The target is adenosylmethionine decarboxylase from Betaproteobacteria.

Target sequence: MNSPAFIAYGRHVFVDIWGVAPEILNNVVRLEESLITATVAEGVTVLGTMRKVFEPTGVTILLLLAESHVSLHTYPDQGKAFFDAFTCGTNYNPENIFYSFASDSMPGHYKIKHIERGVEGSNNEYY

Starting binder sequence: NPREEYAALEAQLSKLIEALRKAAKGKSRKERKKILRSFKPAFEEILQGLRELAQEIEALEAAEESGLDQ

Here is the predicted structure of the unmutated complex.
Amino acid sequence: MNSPAFIAYGRHVFVDIWGVAPEILNNVVRLEESLITATVAEGVTVLGTMRKVFEPTGVTILLLLAESHVSLHTYPDQGKAFFDAFTCGTNYNPENIFYSFASDSMPGHYKIKHIERGVEGSNNEYY
Amino acid sequence: NPREEYAALEAQLSKLIEALRKAAKGKSRKERKKILRSFKPAFEEILQGLRELAQEIEALEAAEESGLDQ
């Protein structure tokens, strides 16, 4: 009797964000709270979080998920941030985590790139 | 001991995340939005504590690295 195959597959989004007020990008407490609640709102299980506040400015926040991760890196002096989210399997669209987070706490401009992970090639390839 | 306090707040954060997940499970979109908003003050309190303890720990580590302990 065969169990369903568990295939190494996931969805990854990378988001460049700009035009954000520096005080928003320096507020590690508000940003982490918003990332947690956006992730939970999309039904994804958060296992833990980490944070770092940099001198003279900027924060990094990482969420460990049952399904993989979310990260945020901010550059307040440039009004910019980088967001990425990876979810294993087919049950979640990680862009929805970003949309929930952005509407809650990150009013700016953005561009999104989506990558499907787990598609094999015959040689070393580039995304 | 600020490292022990930090670990305790991390445990509280994990419990709060689980409580949020349980409270939001099976709720309508409108009810989930209300529940998430009601949890935000508790998240902010714990995360502020973690931020302050992280600063304290970093200051202690910097002092140890410079050899200022006597």
């Amino acid at each position: 009797m065969n169990s369903p195959a568990f295939i190494a597959y996931g969805r990854h989004v990378f988001v460049d964000i700009w035009g954000v007020a520096p005080e928003i990008l320096n507020n590690v407490v508000r940003l982490e709270e918003s990332l947690i609640t956006a992730t939970v709102a999309e039904g994804v299980t958060v296992l833990g979080t980490m944070r770092k506040v940099f001198e003279p400015t900027g924060v990094t926040i990482l969420l460990l998920l049952a399904e993989s991760h979310v990260s945020l890196h901010t550059y307040p002096d440039q009004g910019k941030a980088f967001f990425d989210a990876f979810t294993c399997g087919t049950n979640y669209n990680p862009e929805n985590i970003f949309y929930s987070f952005a509407s809650d706490s990150m009013p700016g401009h953005y561009k999104i790139k989506h990558i499907e992970r787990g598609v094999e090639g015959s040689n070393n390839e580039y995304y | 001991n600020p490292r022990e306090e930090y670990a305790a707040l991390e445990a509280q954060l994990s419990k709060l995340i689980e409580a949020l997940r349980k409270a939001a499970k099976g709720k309508s979109r409108k009810e989930r939005k209300k529940i998430l908003r009601s949890f935000k003050p508790a998240f902010e309190e714990i995360l502020q504590g973690l931020r302050e303890l992280a600063q304290e720990i970093e200051a202690l580590e910097a002092a140890e690295e410079s050899g200022l302990d006597q």

All structures and binding changes described here are computational predictions, not experimental observations.

## Variant 1: Y6N and L47I

Binder Y6, in helix 1, hydrogen-bonds to target R51, while binder L47, in helix 2, rests against target V29, E32 and E33. Swapping both is predicted to weaken binding greatly. The variant cannot be placed reliably on the target, and either swap could be responsible. The starting sequence remains the working design.

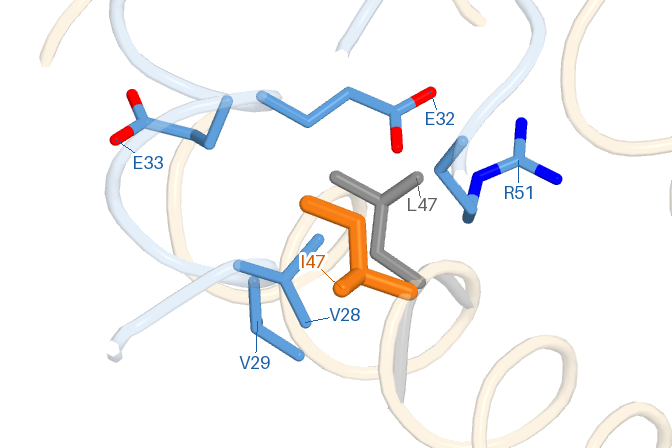
L47I overlaid on the earlier pose, with the old side chain gray, the new one orange, and target V28, V29, E32, E33 and R51 blue. Here and below, any dashes link polar atoms that lie close in one sampled model; some don't hold up in repeat predictions, and the text doesn't count them.

## Variant 2: Y6K and R51K

Lysine replaces both Y6 and the binder's own R51, which lies in helix 2 against target V28 and V29. This variant ranks far lower and is dropped. Its pose is uncertain, though a lysine at position 6 might be repelled by target R51.

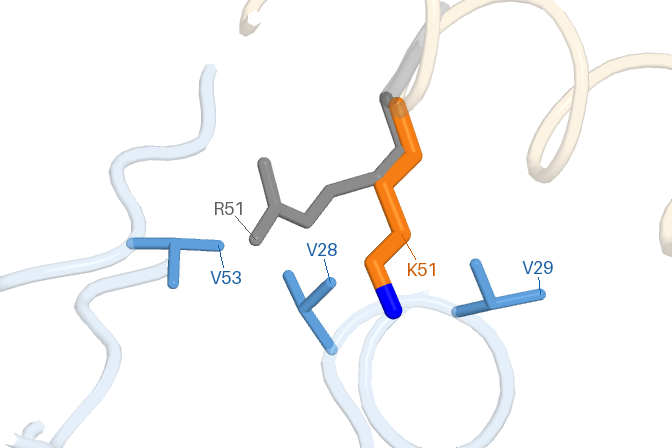
Binder R51K overlaid on the earlier pose, near target V28, V29 and V53.

## Variant 3: Y6W

Y6W alone exchanges the tyrosine bonded to target R51 for a larger aromatic residue. The swap is predicted to be strongly deleterious, with no dependable pose. Aromatic character is apparently not enough: the tyrosine's hydroxyl, its size, or both may matter.

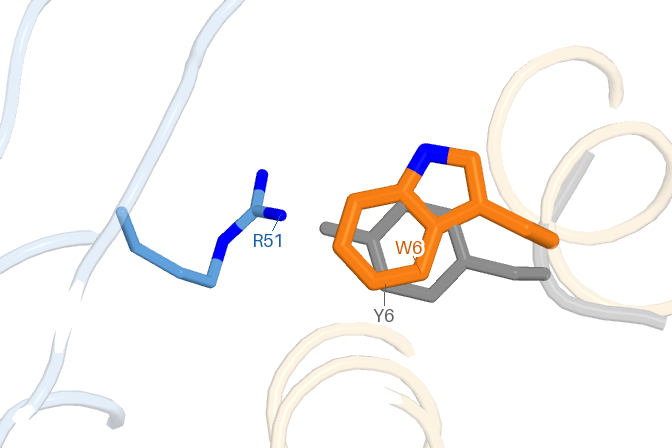
Y6W overlaid on the earlier pose, beside target R51.

## Variant 4: Y6E and S14R

Y6E puts an acid in place of the tyrosine facing target R51, and S14R enlarges a helix 1 residue that grazes target L47. Together they are expected to hurt badly. Although glutamate could in principle pair with arginine, no reliable structure emerges to show it.

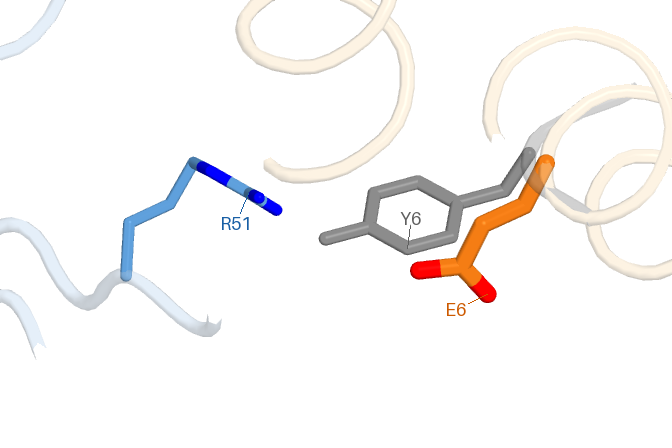
Y6E overlaid on the earlier pose, beside target R51.

## Variant 5: K40R and P41G

In helix 2, binder K40 forms salt bridges with target E33 and D104, close to the positive target R30; binder P41 has no lasting contact. Replacing both is predicted to destabilize the complex severely, leaving its geometry unresolved. Arginine may fit poorly, or glycine may loosen the helix.

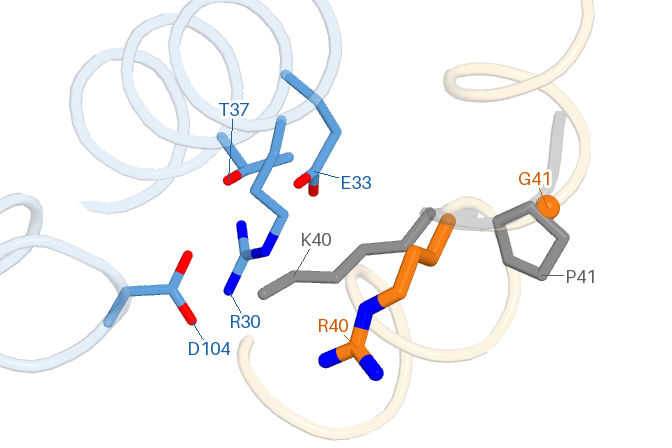
K40R and P41G overlaid on the earlier pose, with target R30, E33, T37 and D104.

## Variant 6: L20F and L47N

L20F enlarges a helix 1 residue resting on target V40, while L47N puts a polar amide where leucine meets target V29, E32 and E33. The pair ranks far lower and yields no trustworthy pose. Crowding and lost hydrophobic contact are both plausible causes.

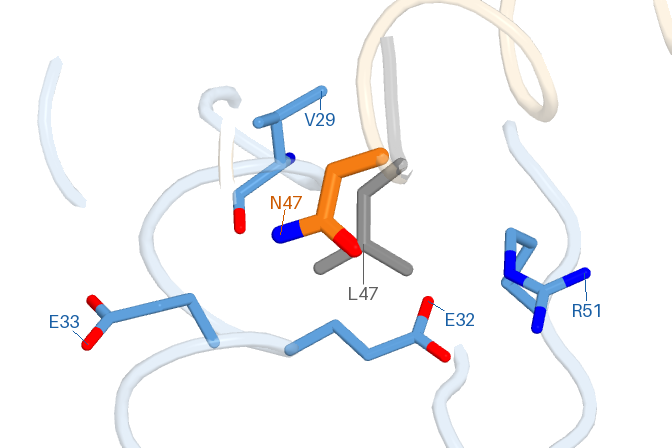
L47N overlaid on the earlier pose, with target V29, E32, E33 and R51.

## Variant 7: E10D and F43Y

E10D shortens a helix 1 residue that skims target T49. F43Y adds a hydroxyl to the helix 2 ring seated on target E33, I36 and T37. The combination is predicted to weaken binding, so the working design is still the start.

Binder D10 has no steady partner. Y43 keeps target E33 and hydrogen-bonds to T37 but loses I36, while binder R32 gains a bond to the backbone of target A41. The new hydrogen bonds may not repay the lost nonpolar packing.

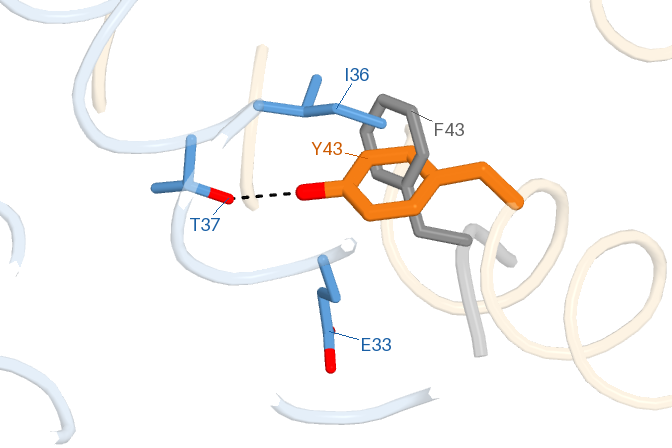
F43Y with target E33, I36 and T37.

## Variant 8: E10N and R21N

Two helix 1 residues become asparagine: E10, which brushes target T49, and R21, which only just reaches target V40 and T45. This variant ranks far higher and becomes the working design.

Binder N10 merely grazes target R51, but N21 settles against target T45 and hydrogen-bonds to the V46 backbone. Binder R32 also bonds to the backbone of target V40 and A41 and contacts G43. A short amide seems well suited to the exposed backbone of this target loop, although neither swap is tested alone.

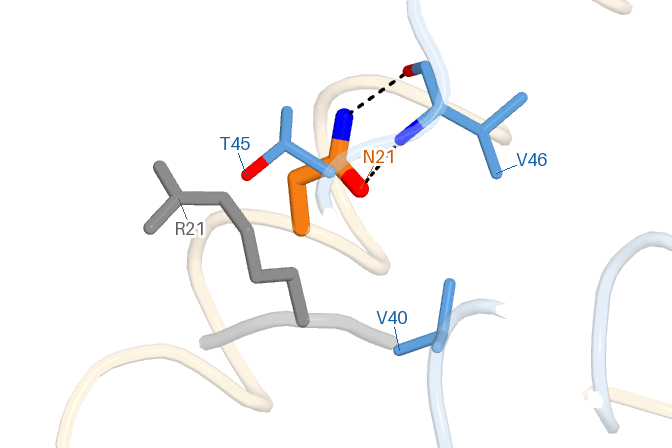
R21N with target V40, T45 and V46.

## Variant 9: E44R

Binder E44, in helix 2, lies against target E33, putting two negative charges close together. Reversing its charge is predicted to strengthen binding, and the swap is carried forward.

R44 forms a salt bridge with target E33 and stretches along V29 and R30. Binder K40 gains a hydrogen bond to target T37, and binder Q48 meets target V29. Turning repulsion into attraction, with added packing, probably outweighs the nearby positive charge of target R30.

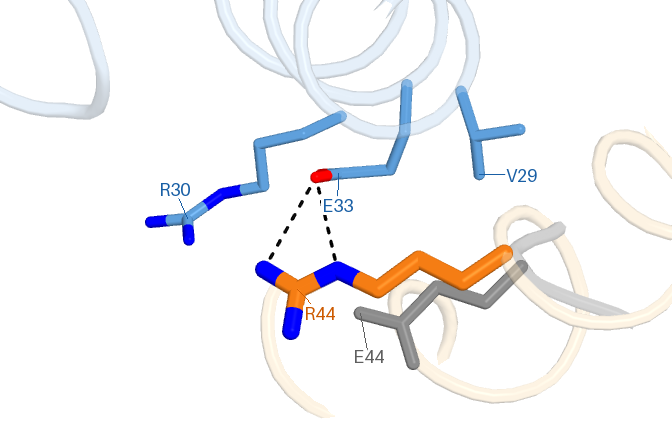
E44R with target V29, R30 and E33.

## Variant 10: N21H and K40T

N21H alters the residue holding target T45 and V46, and K40T shortens the one linking target E33, T37 and D104. The pair is predicted to be highly deleterious and is discarded.

H21 preserves the loop contacts and adds target V40. Binder T40 hydrogen-bonds to target E33 but loses both salt bridges and the T37 bond, and binder R32 loses packing against target A41 and G43. The missing lysine is the likelier cause, though histidine may contribute.

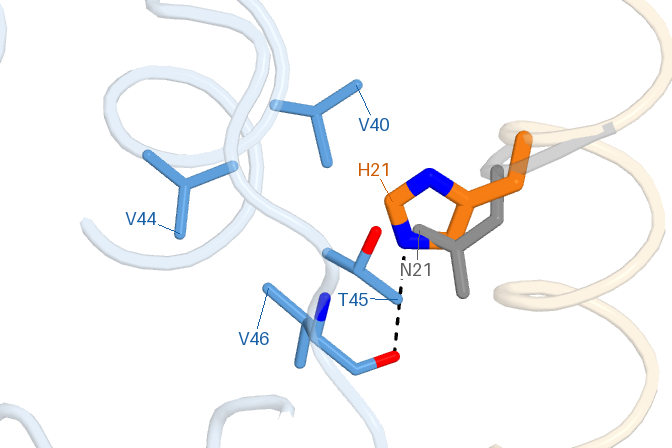
N21H with target V40, V44, T45 and V46.

## Variant 11: A24F and R29W

Binder A24, in helix 1, scarcely contacts target V40; binder R29, in helix 2, pairs with target E42 and hydrogen-bonds to S100. Making both aromatic is expected to hurt, and neither swap is kept.

F24 lies against target V40 and A41, but W29 finds no stable partner, and binder R32 loses its backbone bonds. The added hydrophobic contact seems too little to offset these polar losses.

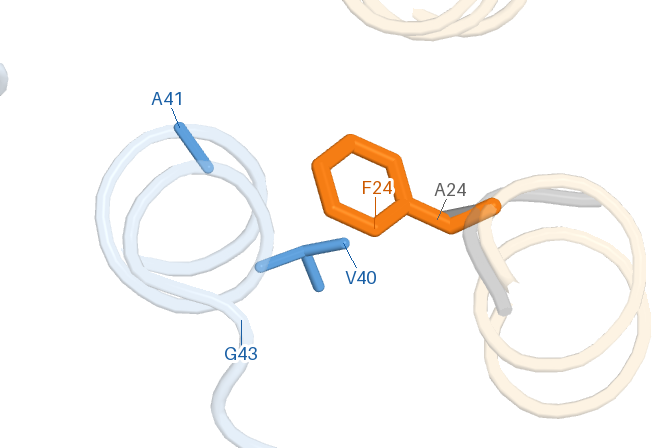
A24F with target V40, A41 and G43.

## Variant 12: R51Q and E58G

These helix 2 swaps replace binder R51, which covers target V28 and V29, and E58, which lightly touches target K52. The variant ranks lower and is set aside.

Q51 retains only target V28, G58 has no steady contact, and binder K40 loses its bond to target T37. Reduced coverage of the valines or a more flexible helix could explain the drop.

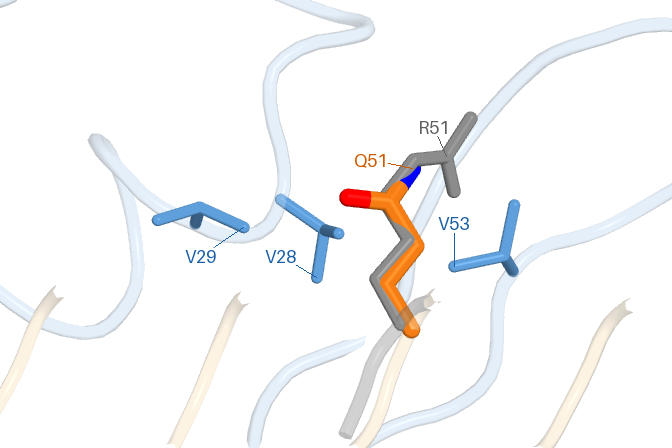
Binder R51Q with target V28, V29 and V53.

## Variant 13: N10E and L36V

N10E restores glutamate where asparagine grazes target R51, and L36V trims a helix 2 residue resting on target T37 and A41. Together they are predicted to stabilize the complex, and both enter the working design.

E10 now forms a salt bridge with target R51, and V36 adds target V40 to the leucine's contacts. Binder R29 and R32 lose their hydrogen bonds to target S100 and V40, respectively. The gain may come from charge pairing, a snugger fit, or both.

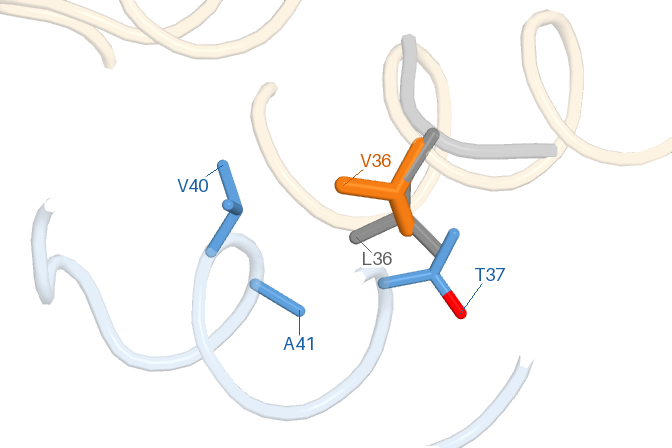
L36V with target T37, V40 and A41.

## Variant 14: Y6R and R32I

Binder Y6 still bonds to target R51, while R32, in helix 2, bonds to the backbone of target A41 and lies against A41 and G43. Swapping them is predicted to be deleterious, so the working design stands.

R6 makes no lasting contact, and I32 keeps only packing against target A41, although binder F43 gains contact with target T37. The two lost hydrogen bonds offer a likely explanation.

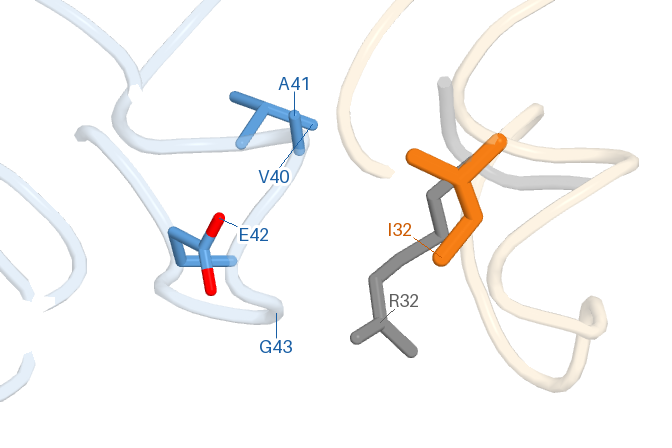
R32I with target V40, A41, E42 and G43.

## Variant 15: R44I

R44I removes the arginine that spans target V29 and R30 and pairs with E33. The swap is predicted to be roughly neutral and is not adopted.

I44 touches only target E33, so the salt bridge appears dispensable. Much of the earlier benefit of E44R may therefore come from removing the acid.

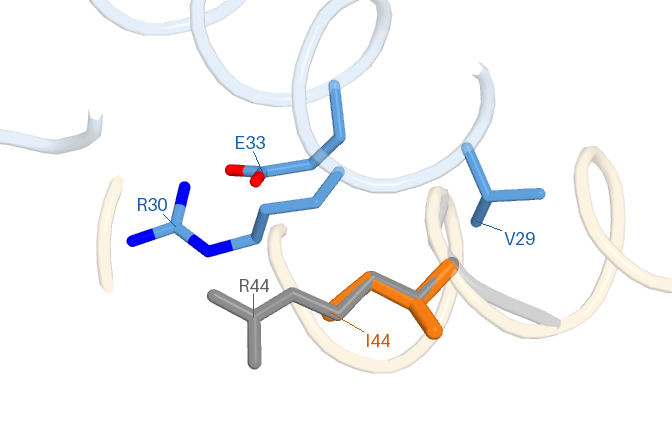
R44I with target V29, R30 and E33.

## Variant 16: V36Q and F43E

Polar residues replace binder V36, which sits on target T37, V40 and A41, and F43, which sits on target E33 and I36. Predicted binding weakens sharply, and the variant is dropped.

Q36 bonds to the backbone of target T37 but leaves A41. E43 stays against target E33 and I36, while binder K40 loses both salt bridges and its T37 bond. An acid beside acidic and hydrophobic neighbors probably disrupts this patch, though the two effects cannot be separated.

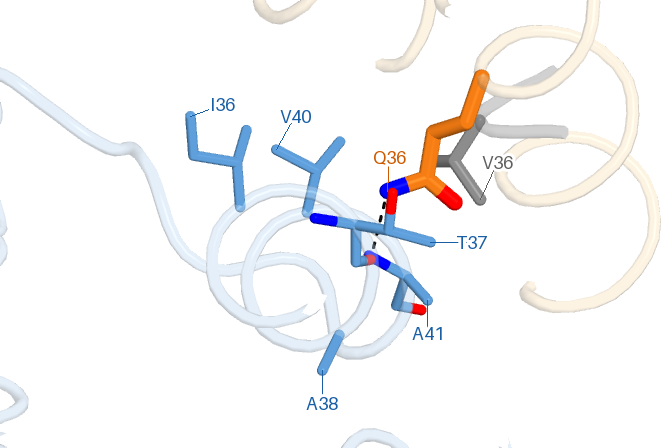
V36Q with target I36, T37, A38, V40 and A41.

## Variant 17: N21I and L47K

N21I removes the amide bonded to the backbone of target V46, and L47K puts a charge where leucine meets target V29, E32 and E33. The result ranks far lower, with no reliable pose. Isoleucine's side chain cannot hydrogen-bond, and lysine may be costly to bury; either could be responsible.

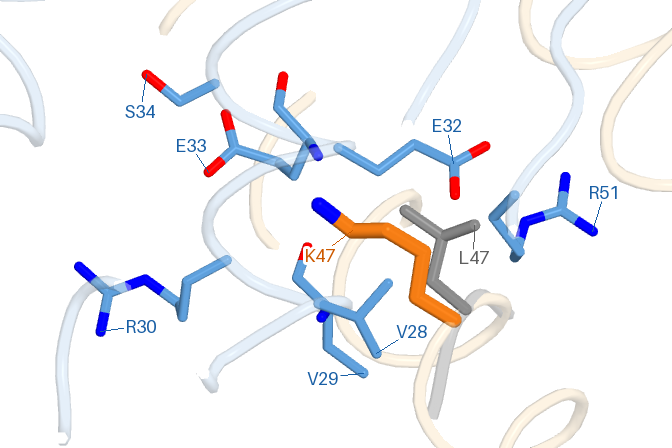
L47K overlaid on the earlier pose, with target residues including V29, E32 and E33.

## The final design and what the target favors

Variant 13 is the best overall and ranks far higher than the start. It carries R21N, L36V and E44R, with position 10 back at glutamate.

Final sequence: NPREEYAALEAQLSKLIEALNKAAKGKSRKERKKIVRSFKPAFREILQGLRELAQEIEALEAAEESGLDQ

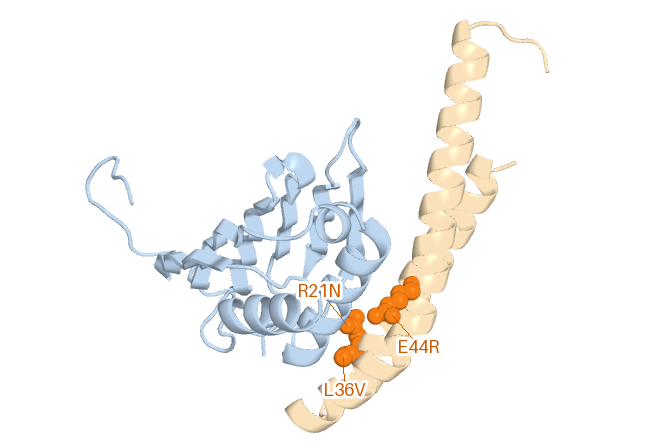
The final complex, with the target pale blue, the binder pale orange, and side chains that differ from the start as orange spheres.

The predictions favor hydrophobic binder residues along the target helix from V28 to E42: L20, a compact V36, F43 and L47, with I17 nearby on target V46. Around them, they favor hydrogen bonds to the target backbone from a small amide at binder position 21 and arginine at 32. Binder K40 supplies positive charge for target E33 and D104, as binder R29 does for target E42. Target R51 is met by binder Y6 and E10, while the binder's long R51 covers target V29 and V53.

The predictions disfavor an acid at binder position 44 and replacement of Y6. On the less direct evidence of paired swaps, they also disfavor polar residues at 36 and 43, added bulk at 20 and 24, and changes to K40 or L47.